The binder covered a stretch of β-sheet on an acetyltransferase from Halobacteria, together with an adjoining helix and nearby loops. This surface mixes aliphatic and aromatic side chains with charged ones. Every structure and every effect on binding described here was computed, and none was measured.

Target sequence: MTDSKPYDEERIILVAVEDGEFAGFVYAKREQTVPTFQRSYDLHVIEVYVREASRQQGVASELLAAVESREKARECEWASVVVHVDNHTAQSLYEDHGFDVKRKFFAKRLE

Starting binder, a 67-residue miniprotein: SSSFSVISMPEYLQKIVKNLGIKDKGEVYKLLIELAGKYSVDANGNPVPLSEEVKKLFKEFVDKYFQ

At the start, the binder's strand paired with the target's backbone at Val15 and Val17, while its three helices and a long loop lay across the neighbouring surface.

The first design carried p.Tyr39Asp/p.Val41Phe in that loop. Tyr39 had made a backbone hydrogen bond to the target's Tyr49 and rested against Arg51, while Val41 had only grazed Tyr49 and Arg55. The pair outperformed the start in silico and became the current lead. Phe41 lay against the target's Glu52, and Asp39 sat loosely by Arg51 and Glu52. A broader side chain or a charge near the arginine may have helped, but neither was tested alone.

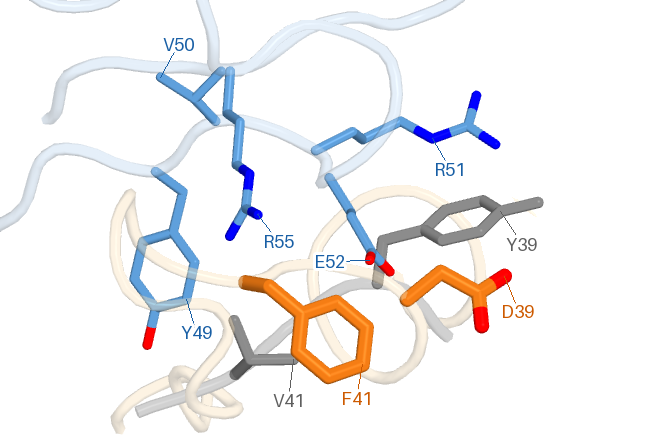
The p.Tyr39Asp/p.Val41Phe site by the target's Tyr49, Arg51 and Glu52, with old side chains gray, new ones orange and target residues blue. Dashes in these pictures mark polar contacts in a single prediction; the text counts only contacts that most of the models share.

Next came p.Tyr12Trp/p.Phe61Tyr. Tyr12, in the first helix, had covered the target's Val15, Val17 and Phe22; Phe61, in the third, had touched Ile13 and Tyr7, with a backbone hydrogen bond to the latter. This design ranked far lower and could not be placed reliably. The bulkier indole or the added hydroxyl may have disturbed a hydrophobic contact.

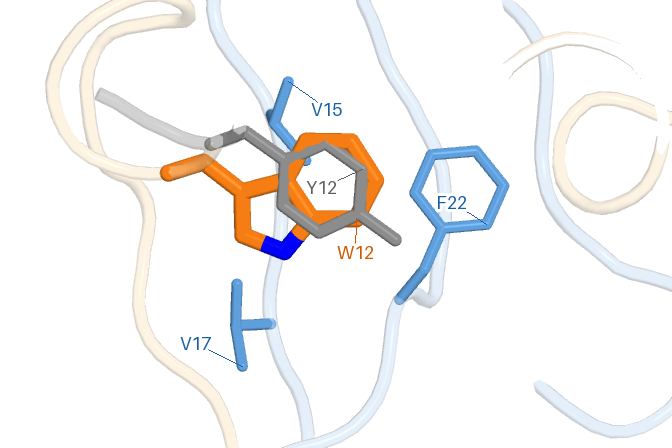
The p.Tyr12Trp site with the target's Val15, Val17 and Phe22.

The mutation p.Phe61Met swapped that same ring beside the target's Tyr7 and Ile13 for a flexible chain. The ranking was essentially unchanged. Met61 kept Ile13, while both it and the binder's Pro10 lost Tyr7, suggesting that those contacts with Tyr7 contributed little.

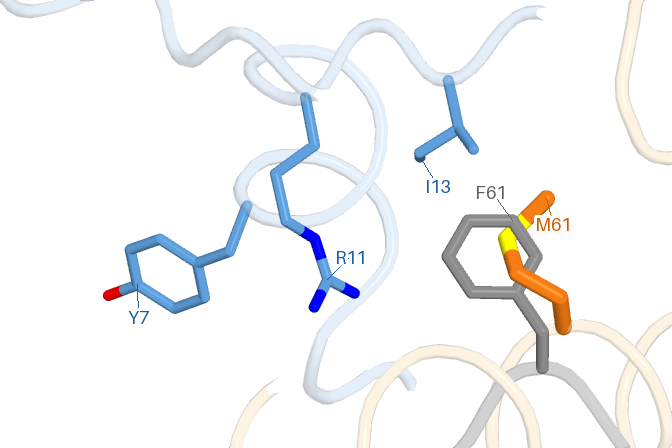
The p.Phe61Met site with the target's Tyr7, Arg11 and Ile13.

In p.Tyr12Trp/p.Leu57Ile, the tyrosine over the target's Val15, Val17 and Phe22 changed along with a third-helix leucine touching Arg11, Ile13 and Tyr27. The design underperformed badly in silico, with no trustworthy binding mode. Two such results sharing Trp12 cast suspicion on its bulk, although it was never isolated.

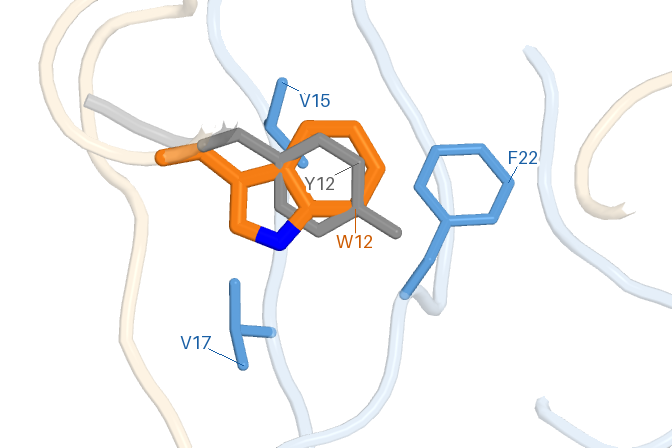
The p.Tyr12Trp site in this pairing, with the target's Val15, Val17 and Phe22.

With p.Phe41Tyr, the loop ring lying on the target's Glu52 gained a hydroxyl. The design ranked level with the current lead. Tyr41 only brushed Glu52 and Arg55, and the binder's Phe61 lost touch with the target's Tyr7. The hydroxyl apparently found no useful partner.

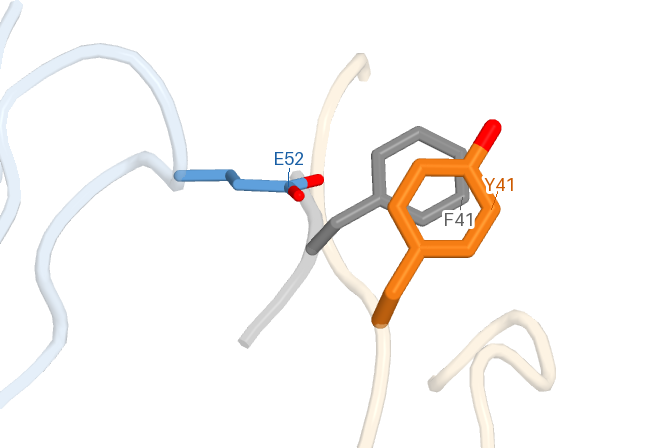
The p.Phe41Tyr site and the target's Glu52, with the old binder overlaid on the new pose.

The pair p.Val48Ser/p.Phe61Ile altered a loop valine that had no lasting target contact and the ring beside the target's Tyr7 and Ile13. It was predicted neither to stabilize nor to destabilize the complex. Ser48 made no regular contact either, and Ile61 retained only Ile13. Like methionine, isoleucine seemed to supply enough nonpolar surface.

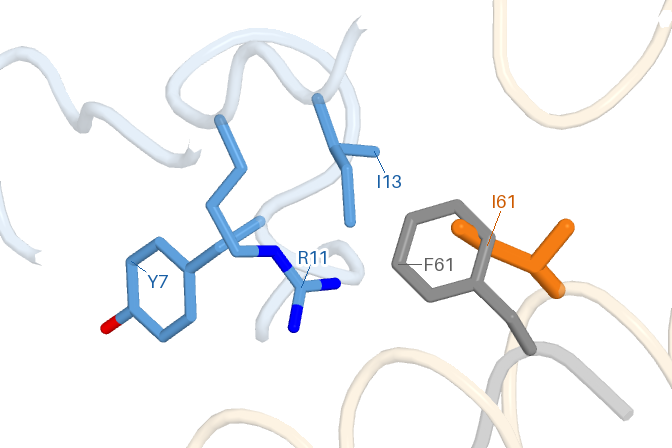
The p.Phe61Ile site with the target's Tyr7, Arg11 and Ile13.

Near the end of the third helix, p.Tyr65Asn replaced a residue that had just skimmed the target's Tyr7. It ranked lower, and the binder's placement became uncertain. So faint a contact does not explain the loss; the ring may have supported the binder's own fold, and asparagine is a poor helix former.

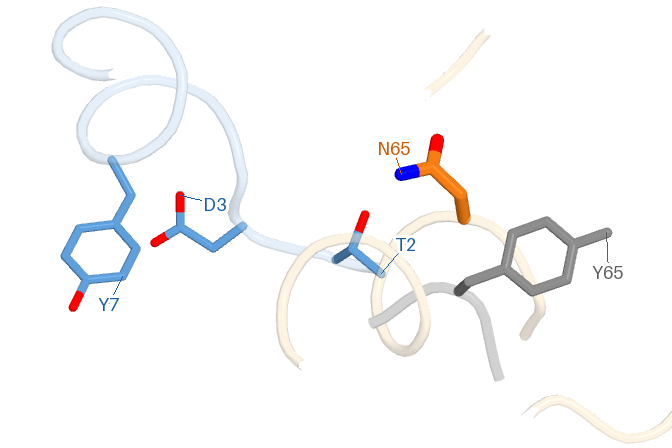
The p.Tyr65Asn site with the target's Thr2, Asp3 and Tyr7.

The mutations p.Glu11Trp/p.Asp42Glu fell in the first helix and the loop, where neither old residue had consistently touched the target. Together they were predicted to destabilize the complex greatly, and no dependable pose emerged. The earlier contacts offer no explanation, though a large indole in place of a charged side chain could have interfered with folding or docking.

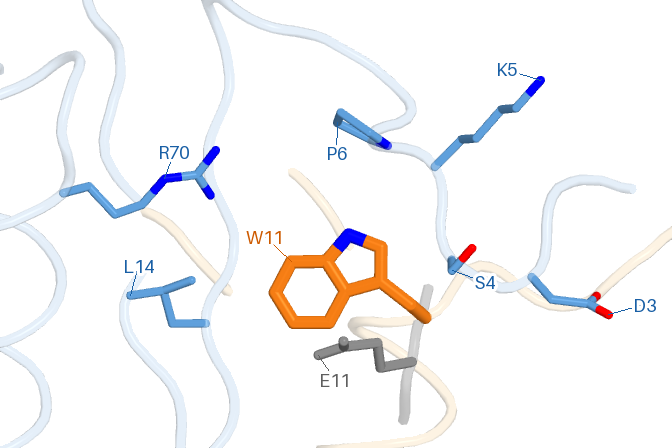
The p.Glu11Trp variant overlaid on the earlier pose, near the target's Lys5, Pro6, Leu14 and Arg70.

On the binder's strand, p.Phe4Leu changed a ring that sat against the target's Glu18, Val59 and Glu62. This design ranked higher and became the current lead. Leu4 kept all three neighbours, and the binder's Ser3 gained a backbone hydrogen bond to the target's Asp19, although Phe61 lost its contact with the target's Tyr7. The smaller side chain may have let the strand's end settle closer.

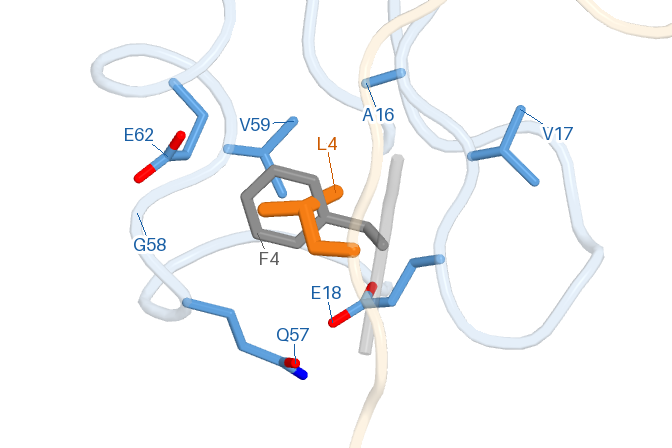
The p.Phe4Leu site with the target's Glu18, Val59 and Glu62.

Then came p.Asp39Glu/p.Phe58Tyr. In the current lead, Asp39 formed a salt bridge with the target's Arg51, and Phe58, in the third helix, lay on Ile13 and Phe25. The design ranked far lower, leaving its position on the target in doubt. A hydroxyl pushed into that hydrophobic patch could be costly, but the longer acid might also have been responsible.

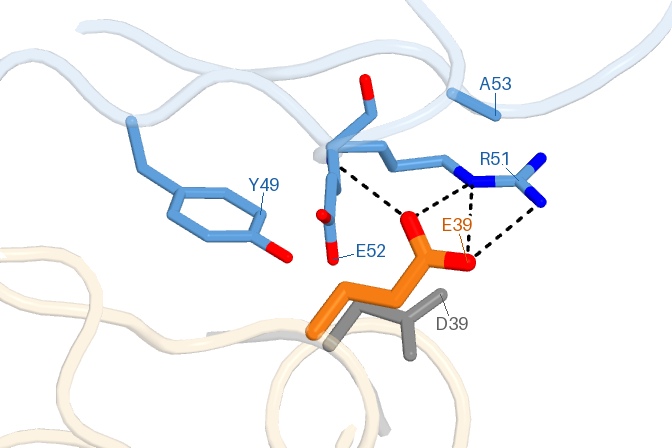
The p.Asp39Glu site with the target's Tyr49, Arg51 and Glu52.

The loop mutation p.Ser40Gly removed a side chain that had leaned on the target's Tyr49. It was predicted to stabilize the complex and was carried forward. Gly40 scarcely reached Tyr49, so its own contacts do not account for the gain. Glycine permits backbone angles that other residues disfavor, which may have relaxed the loop.

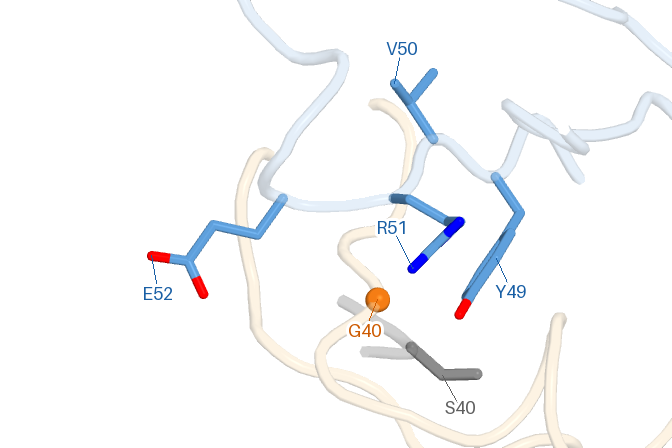
The p.Ser40Gly site with the target's Tyr49, Val50, Arg51 and Glu52.

In p.Asp42Asn/p.Leu57Val, Asp42 had been in marginal contact with the target's Val48, and Leu57 had met Arg11, Ile13 and Tyr27. The pair outperformed the current lead in silico and replaced it. Asn42 lightly touched the target's Asn87, Val57 kept the leucine's partners, and the binder's Ala36 reached the target's Phe25. A shorter side chain may have let the helices sit closer, though removing the loop's charge could equally have mattered.

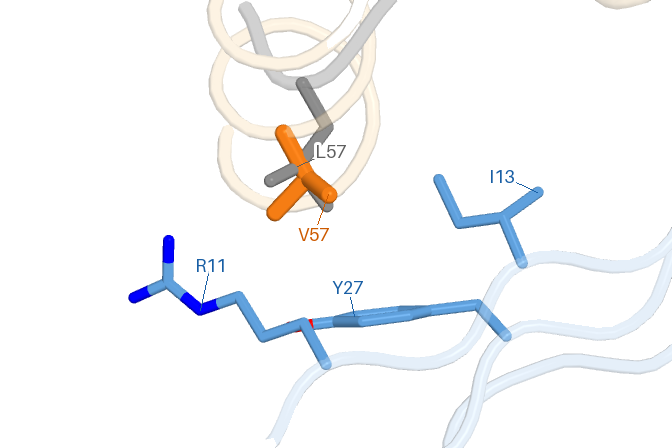
The p.Leu57Val site with the target's Arg11, Ile13 and Tyr27.

The mutation p.Glu53Ile replaced a third-helix glutamate that lay against the target's Tyr27, hydrogen-bonded to it and formed a salt bridge with Lys29. A large destabilization of the complex was predicted. Ile53 found no stable partner; the binder's Ala36 and Leu50 also lost the target's Phe25, and Met9 lost its Val15 contact. Isoleucine can make neither polar interaction, and these had probably helped hold the helix in place.

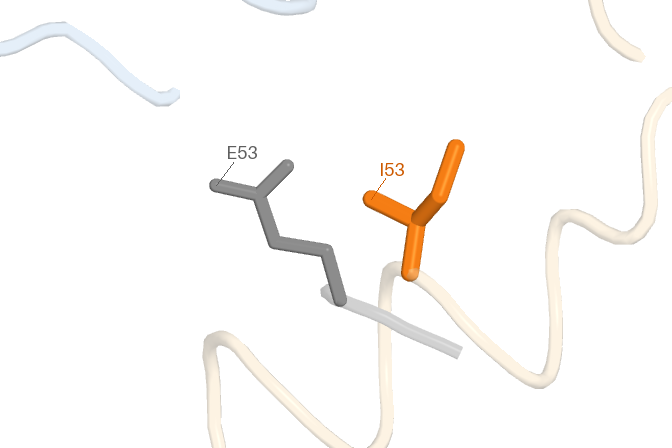
The p.Glu53Ile site, with the old binder overlaid on the new pose and no target residue near enough to draw.

With p.Ser5Arg, a long, charged side chain replaced a strand residue whose backbone hydrogen-bonded to the target's Val17. The ranking hardly moved. Arg5 kept that bond, as expected for an interaction that does not involve the side chain.

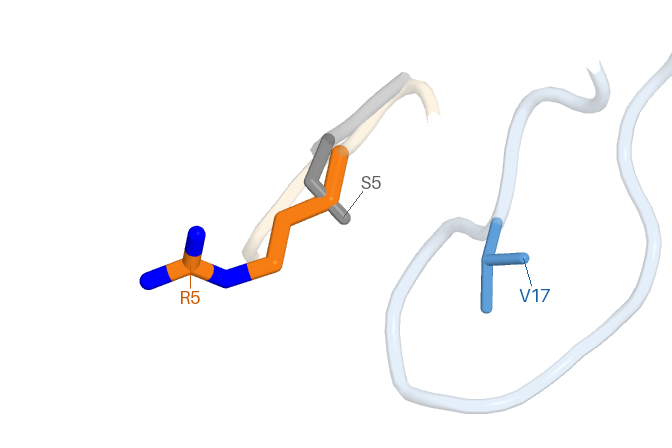
The p.Ser5Arg site with the target's Val17.

In the third helix, p.Glu60Ala removed the partner in a salt bridge with the target's Arg11. The design performed comparably to the current lead in silico. Ala60 touched the target's Tyr7 instead. Either this compensated, or the bridge was worth little, as is common for ion pairs exposed to water.

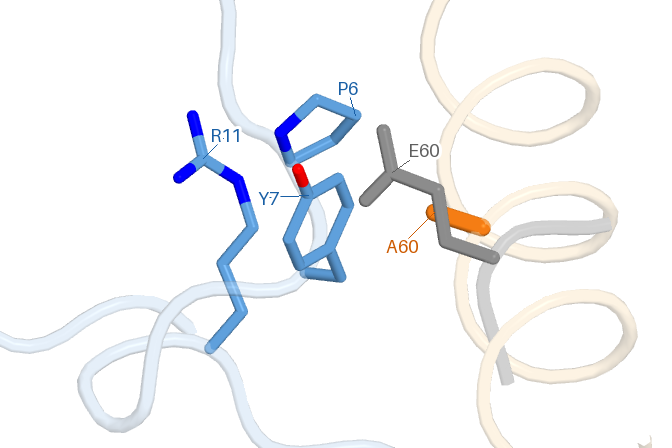
The p.Glu60Ala site with the target's Pro6, Tyr7 and Arg11.

The mutation p.Tyr12Ile exchanged the ring spanning the target's Val15, Val17 and Phe22 for a branched aliphatic chain. It underperformed the current lead by a wide margin in silico. Ile12 reached only Val15, and the binder's Ala36 lost the target's Phe25 while gaining a backbone hydrogen bond to Tyr49. Given the tryptophan designs as well, this site appeared to need tyrosine's particular size and shape.

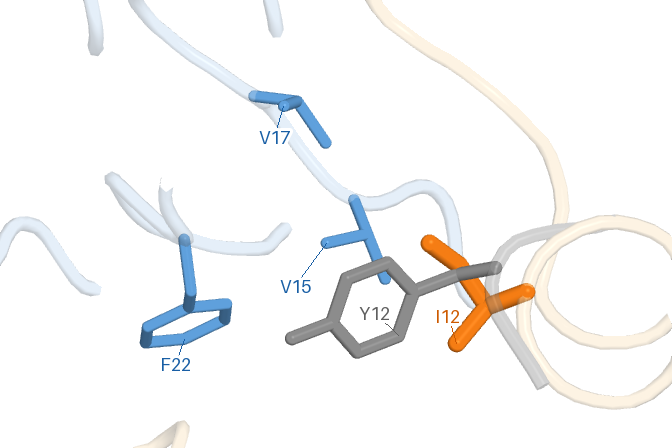
The p.Tyr12Ile site with the target's Val15, Val17 and Phe22.

The best design overall carried p.Phe4Leu/p.Tyr39Asp/p.Ser40Gly/p.Val41Phe/p.Asp42Asn/p.Leu57Val. It ranked far higher than the start, and its interface was predicted with confidence. Its loop now hydrogen-bonded through the backbone of Phe41 to the target's Val50, and through that of Ala43 to Thr89.

Final binder: SSSLSVISMPEYLQKIVKNLGIKDKGEVYKLLIELAGKDGFNANGNPVPLSEEVKKVFKEFVDKYFQ

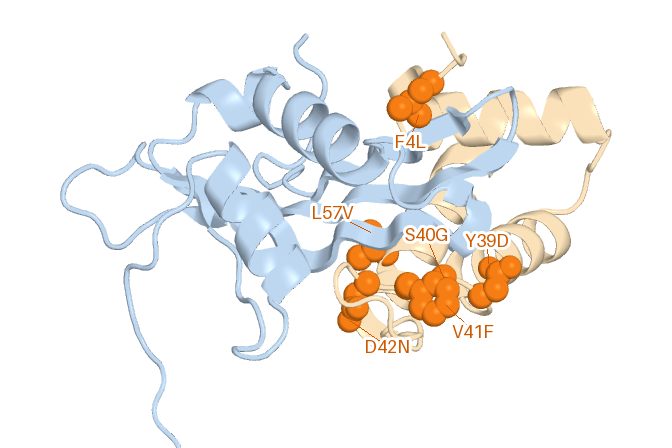
The final complex, with the target pale blue, the binder pale orange and side chains that differ from the start as orange spheres.

For this target, the predictions favor a binder strand whose backbone pairs with Val15, Val17 and Asp19, with leucine at binder position 4 and the never-varied Val6 against the target's Leu14, Ala16 and Leu63. The clearest side-chain preferences are Tyr12 over the target's Val15, Val17 and Phe22, and Glu53 reaching its Tyr27 and Lys29. The target's Ile13 and Phe25 suit nonpolar partners: binder Val57 and Phe58, with phenylalanine, methionine or isoleucine at 61. In the loop, the models favor glycine at 40 and an aromatic residue at 41, in the company of Asp39 and Asn42, while binder positions 5 and 60 appear more forgiving. They disfavor isoleucine at 12 or 53 and asparagine at 65. Tryptophan at 11 or 12 and tyrosine at 58 or 61 also warrant caution, although each was seen only alongside another mutation.